# Nanobody mutations at a helical site on a DUF4325 protein

The target was a bacterial DUF4325 domain-containing protein, possibly a single domain of it. Its site lay across helices presenting aromatic, polar and charged side chains.

Target sequence: MGQKTISIFDVVGGKAAVSTEDGERLFETISAFLEKDFDVVLDFANIETLITTFLNAAIGQLYSKYDSPFLRKHLRVRGLQPEDRDRMIKTIERAKEYFKDKENTEKDIREAFDDE

Starting nanobody: EVQLVESGGGLVQPGGSLRLSCTTSTSPYFIRVLGWYRQAPGKQRELVASISFRNTTDYADSMKGRFTISRDNARNTVFLEMNNLTTEDTAVYYCNALRMPFGAPPQNYWGQGTQVTVSS

Here is the predicted structure of the unmutated complex.
């Protein structure tokens, strides 16, 4: 199928990619294109502030829906500054471990319902 | 704001069956756990069944074998199939969602509840 390029600047409406809400919107946009068999490129041009909160919701969360080989093949990123590249890598590593870990998932379930 | 809407409750005779549904207004991929709780008059609310984002299920001991929880992510819906009902199952049944985007603190959401009455 084809390729879709998503401008992070356009998604967040400016230079700062910092909120969970914006991250969730990006997650939904990425997922919609992936489900239509597009390859997706995320373009971080003109982003001056990029924090873990945004990356967790937008990128890390993708590992709850897709496996790593699929995302490596169909999702690409460009325009990251070096320190933002490091943040992206750490986000992905933590997400892969978190969504793989069945034992932690069961603890989360018990804590949520016991804590009511 | 996440909204949960339960349906499928009602009056049923002992030994009968019901299927409860709960539709959520949010993407299932941000929900860690969906669950059903119930509260009978004068009693504390108790867990009936839960299902995680990985489809791991948990059941209260007294419901094991009679109740089945399942989910349909395409319809944003969780189900509770209840079989071999007794008068002791009479309660208001509540849908619960633990919403937890990755790296974010958990938030619980509750539905308004649906009444299940088991009576001759």

All structures and binding changes described here were computational predictions rather than experimental observations. Numbering is sequential along each chain, not by an antibody scheme, and all mutations were in the binder.

Initially, the binder's CDR1 residues Y29 and F30 lay against target F27. In CDR3, R99 formed a salt bridge with target E24, while F102 sat among target N56, G60, Q61, R94, A95, Y98 and F99. Each variant was compared with its parent, the best design up to that point.

## 1. Positions 32, 50, 101 and 102

Mutating R to N at position 32 (CDR1), S to K at 50 (CDR2), and P to N at 101 and F to W at 102 (CDR3) had a negative predicted effect. The binder adopted a different pose, with N32 hydrogen-bonding to target S64 instead of Y98 and N101 leaving target T20. The bulkier W102 lacked the earlier packing against target G60 and Y98, suggesting a poorer fit.

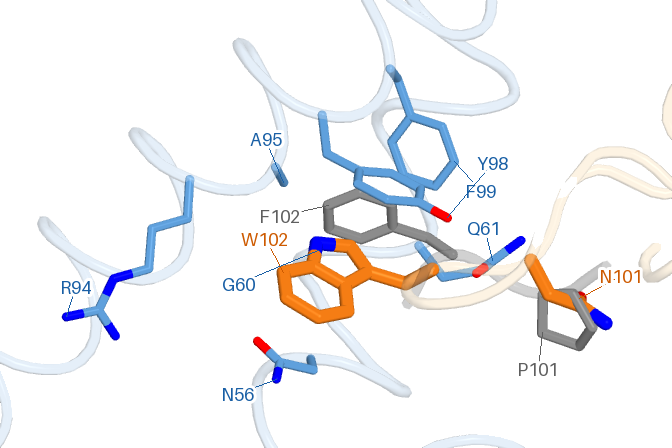
F to W at 102 and P to N at 101, with old side chains gray, new ones orange, and target residues including Q61, Y98 and F99 blue. Throughout, dashed lines are the polar contacts of just the one model drawn; a bond that most other predictions lack is treated as absent in the text.

## 2. Positions 35 and 102

With G to E at position 35 (CDR1) and F to L at 102, the variant scored far below the parent. No reliable pose emerged. Leucine may have filled the aromatic ring's space poorly, or glutamate may have disturbed the nanobody's fold.

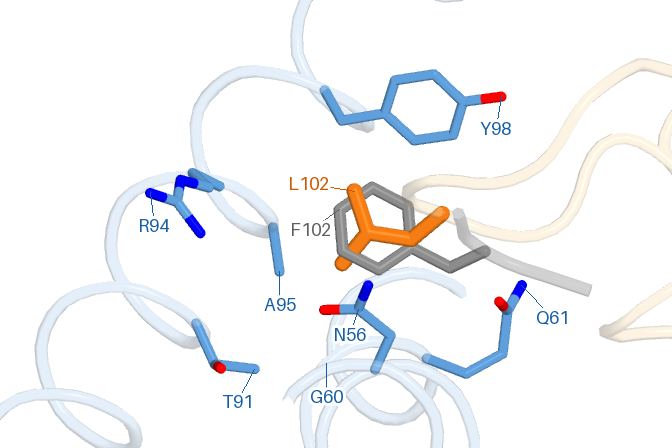
F to L at 102, with target N56, Q61, R94 and Y98.

## 3. Positions 32 and 33

Two CDR1 mutations, R to K at position 32 and V to I at 33, had a positive predicted effect and were carried forward. K32 only grazed target Y98, which arginine had hydrogen-bonded, and I33 lost contact with target I109. Binder S27 also lost its bond to target E28, but R54 in CDR2 gained one to the backbone of target Y98, which may have compensated.

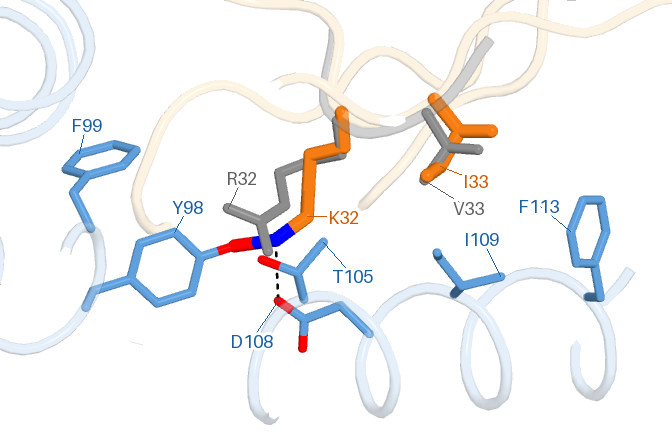
R to K at 32 and V to I at 33, with target Y98, F99 and I109.

## 4. Positions 30 and 52

The variant carrying F to M at position 30 and S to A at 52 (CDR2) scored below the parent. M30 still met target E24, F27 and Q61, but the pose shifted, separating binder Y29 from target F27 and binder P101 from target T20, and breaking binder R54's hydrogen bond. A rigid ring may have positioned CDR1 better than flexible methionine.

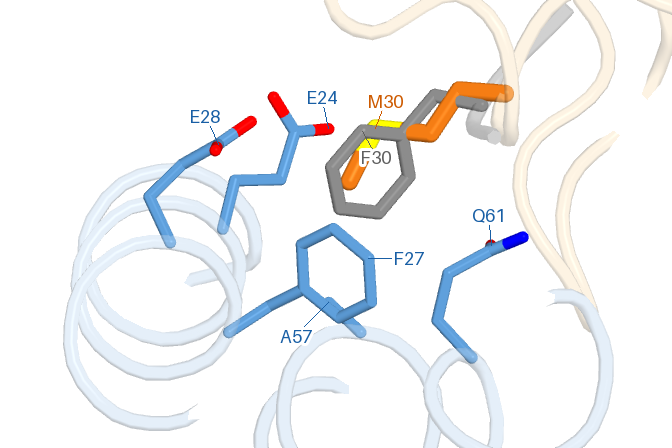
F to M at 30, with target E24, F27 and Q61.

## 5. Positions 27, 99, 103 and 106

For S to T at position 27 (CDR1), with R to E at 99, G to D at 103 and P to N at 106 (CDR3), the predicted effect was strongly negative. The binder could not be placed confidently. E99 put a negative charge where arginine had paired with target E24, making repulsion a plausible contributor.

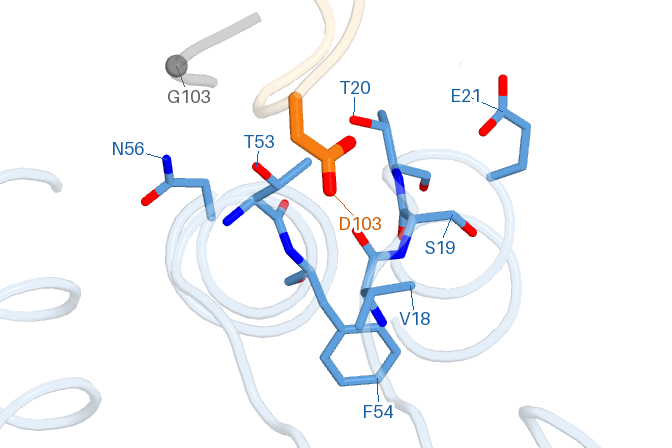
G to D at 103, overlaid on the parent's pose, with target T20, E21 and N56.

## 6. Positions 28, 32, 33 and 99

Combining P to F at position 28 (CDR1), K to R at 32, I to V at 33 and R to K at 99 gave a variant scoring far below the parent. K99 scarcely reached target E24, suggesting that charge alone could not replace arginine's longer, forked side chain. In the shifted pose, binder R32 gained a salt bridge to target E106, but binder Y29 lost contacts with target F27, Q61 and K65.

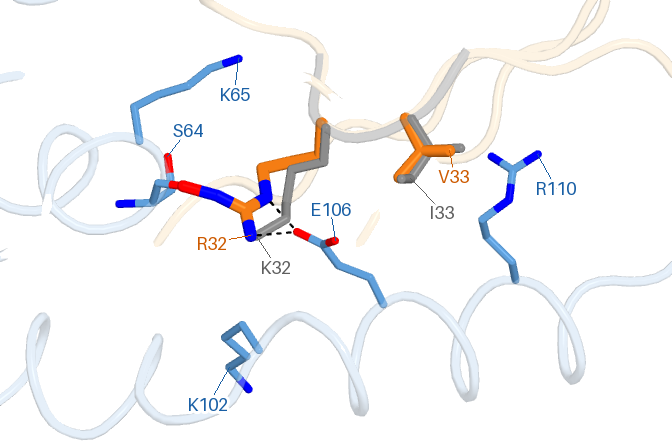
K to R at 32 and I to V at 33, with the parent overlaid on the variant's pose beside target S64, E106 and R110.

## 7. Positions 27, 98, 106 and 108

Mutating S to T at position 27, along with L to M at 98, P to F at 106 and N to D at 108 in CDR3, had a strongly negative predicted effect. The pose was uncertain. Binder S27 had only brushed the target and the others had made no consistent contact, so contacts did not explain this result.

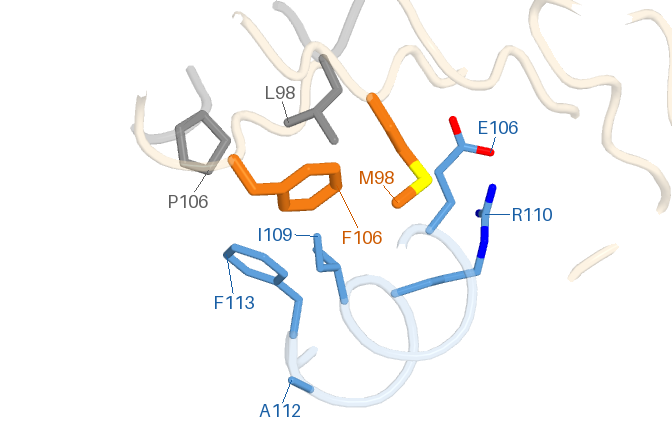
P to F at 106 and L to M at 98, with target I109, R110 and F113.

## 8. Positions 32 and 53

With K to R at position 32 and F to L at 53 (CDR2), the design scored below the parent. R32 regained its hydrogen bond to target Y98 and paired with target E106, while the pose shifted and L53 lost contact with target F99. The added polar contacts apparently did not offset the other changes.

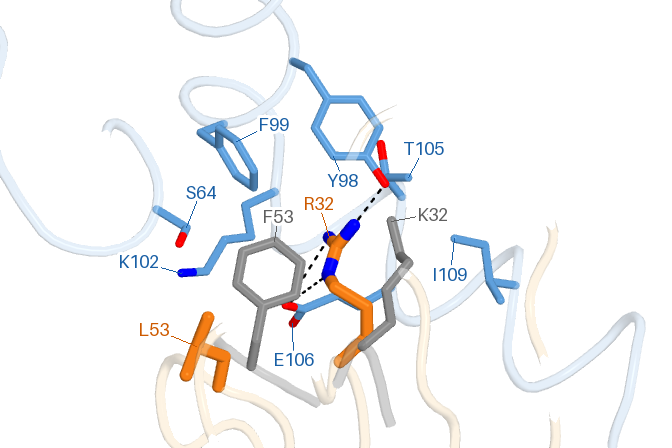
K to R at 32 and F to L at 53, with target Y98, F99 and E106.

## 9. Positions 29, 33, 101 and 103

The predicted effect of Y to W at position 29, I to N at 33, P to I at 101 and G to S at 103 was strongly negative. The binder moved, and W29's backbone bonded to target K65 rather than Q61. Binder R54 gained a salt bridge with target E35, but CDR2 let go of target Y98 and F99, and binder R99 lost its bridge to target E24.

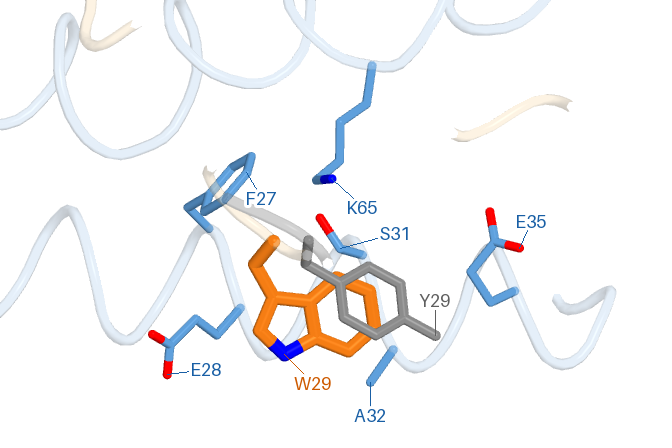
Y to W at 29, with the parent overlaid on the variant's pose beside target F27, E28, S31 and K65.

## 10. Positions 29 and 98

Changing Y to F at position 29 and L to A at 98 had a negative predicted effect. F29 kept tyrosine's contacts except with target S64. The missing hydroxyl may have mattered, although shortening binder L98, which had no stable target contact, could also have altered CDR3's support.

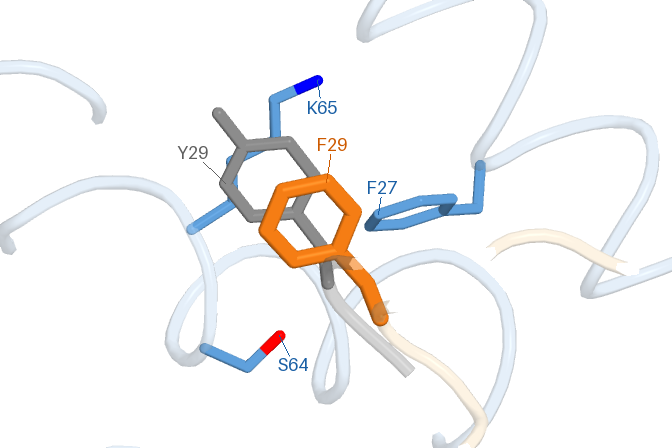
Y to F at 29, with target F27, S64 and K65.

## 11. Positions 29 and 99

The variant with Y to M at position 29 and R to Y at 99 scored far below the parent and yielded no dependable pose. It removed both the ring lying against target F27 and the charge facing target E24, and either loss could have contributed.

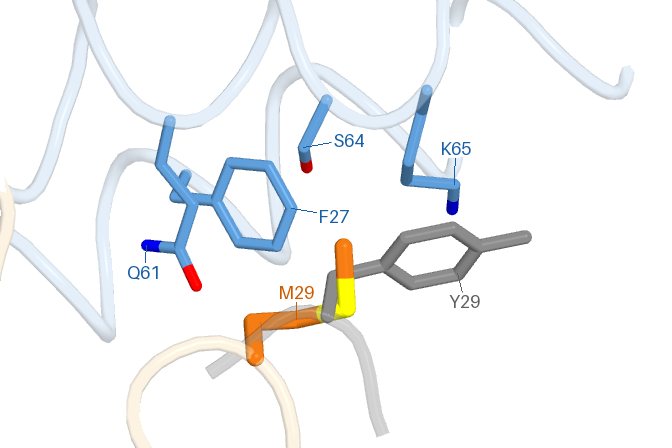
Y to M at 29, with target F27, Q61, S64 and K65.

## 12. Positions 32, 102, 103 and 108

Together, K to I at position 32, F to I at 102, G to I at 103 and N to H at 108 had a strongly negative predicted effect. The complex could not be modelled confidently. Adjacent branched side chains may have fitted poorly where a flat ring and glycine had approached target N56.

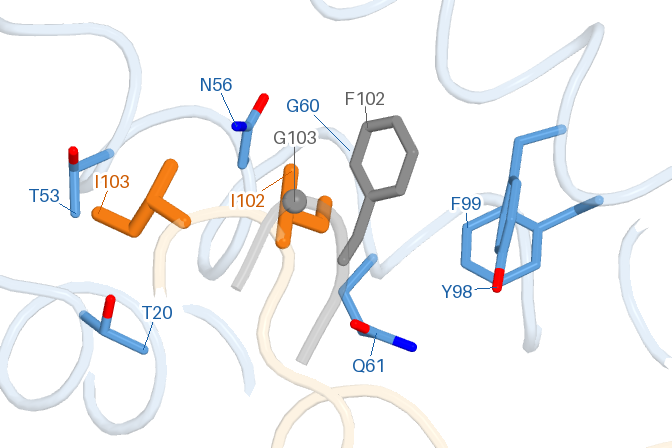
F to I at 102 and G to I at 103, overlaid on the parent's pose, with target N56, Q61 and Y98.

## 13. Positions 34, 53, 100 and 106

With L to A at position 34 (CDR1), F to L at 53, and M to G at 100 and P to G at 106 (CDR3), the variant scored above the parent and replaced it. L53 kept the contact with target F99 and added target S64. Binder P101 reached target A57, and binder S27 again bonded to target E28. Since leucine had missed target F99 in variant 8, its fit seemed to depend on the accompanying mutations.

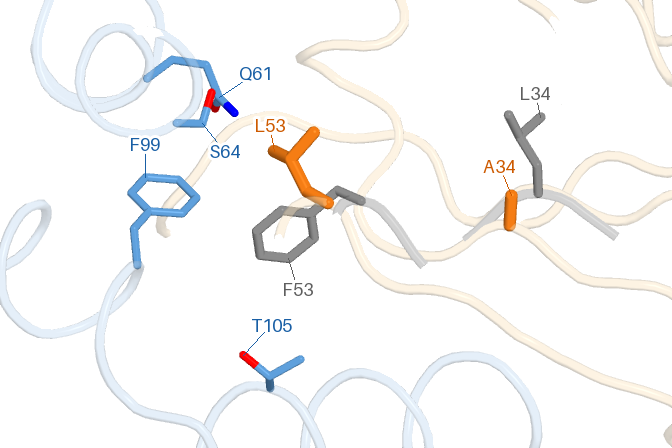
F to L at 53 and L to A at 34, with target Q61, S64 and F99.

## 14. Positions 54, 56, 98 and 102

For R to W at position 54 and T to F at 56 (CDR2), plus L to I at 98 and F to W at 102, the predicted effect was strongly negative. No convincing pose was found. Of the replaced residues, only F102 had been firmly engaged in this parent, again suggesting that tryptophan was too large there.

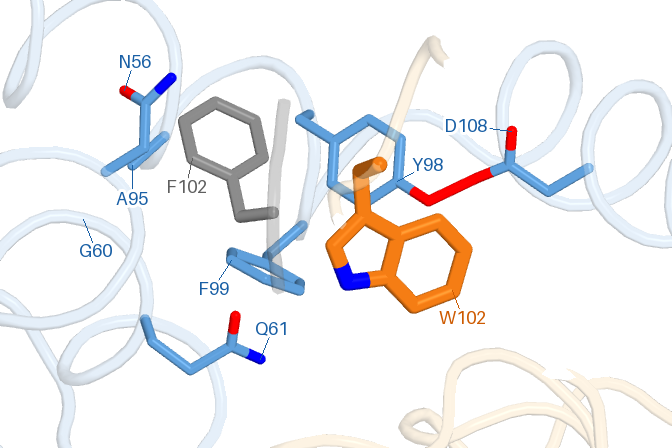
F to W at 102, overlaid on the parent's pose, with target G60, A95 and Y98.

## 15. Positions 30 and 102

The design bearing F to Y at position 30 and F to P at 102 scored far below the parent. Its placement was unresolved. Proline removed an extensively packed ring and constrained a backbone that had bonded to target Q61, while Y30's hydroxyl may have crowded target A57.

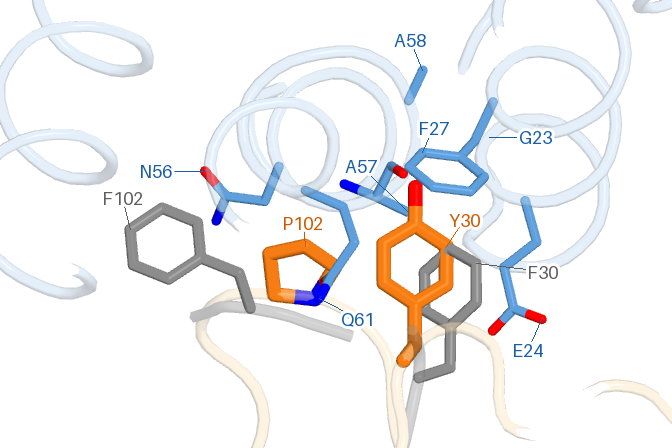
F to P at 102 and F to Y at 30, overlaid on the parent's pose, with target F27, A57 and Q61.

## 16. Positions 28 and 104

Mutating P to M at position 28 and A to Q at 104 (CDR3) had a positive predicted effect, and both were retained. Q104 hydrogen-bonded to target T20, where alanine had made no lasting contact. M28 did not engage the target and binder S27 lost its bond to target E28, so the longer, polar glutamine was the likelier contributor, though it was not tested alone.

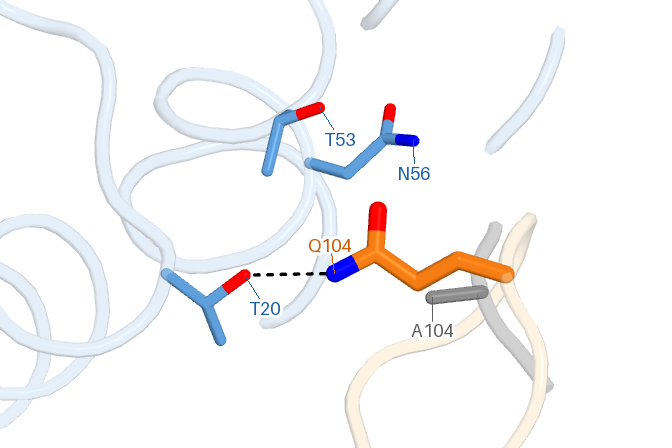
A to Q at 104, with target T20, T53 and N56.

## What the predictions favored

Variant 16 was the best design overall and scored far above the start. It carried the mutations of variants 3, 13 and 16.

Final sequence: EVQLVESGGGLVQPGGSLRLSCTTSTSMYFIKIAGWYRQAPGKQRELVASISLRNTTDYADSMKGRFTISRDNARNTVFLEMNNLTTEDTAVYYCNALRGPFGQPGQNYWGQGTQVTVSS

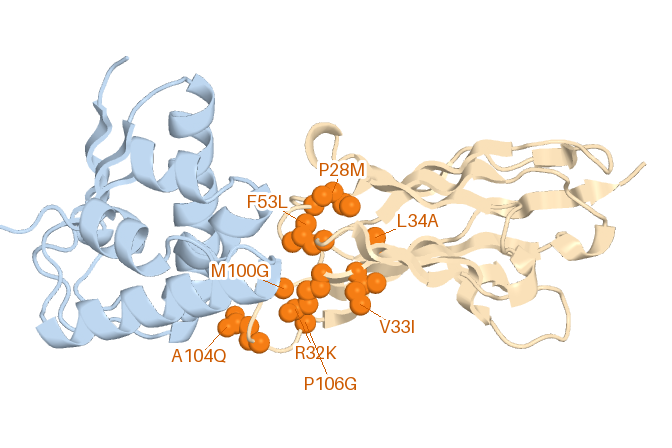
The final complex, with the target pale blue, the binder pale orange and side chains differing from the start as orange spheres.

The predictions favored three aromatic binder residues around target Q61: Y29 and F30 against target F27, and F102 between the helices bearing target G60 and A95. They also favored arginine at binder position 99, opposite target E24. Around this core, the best design placed hydrophobic L53 against target S64 and F99, hydrogen-bonding R54 at the backbone of target Y98, and compact P101 and polar Q104 beside target T20.

Mutations always came in groups, so individual preferences remained inferences. Still, every variant that replaced binder Y29, F30, R99, P101 or F102 scored below its parent. The predictions argued against resizing the ring at 102, shortening or removing the positive side chain at 99, and trading core contacts for peripheral salt bridges.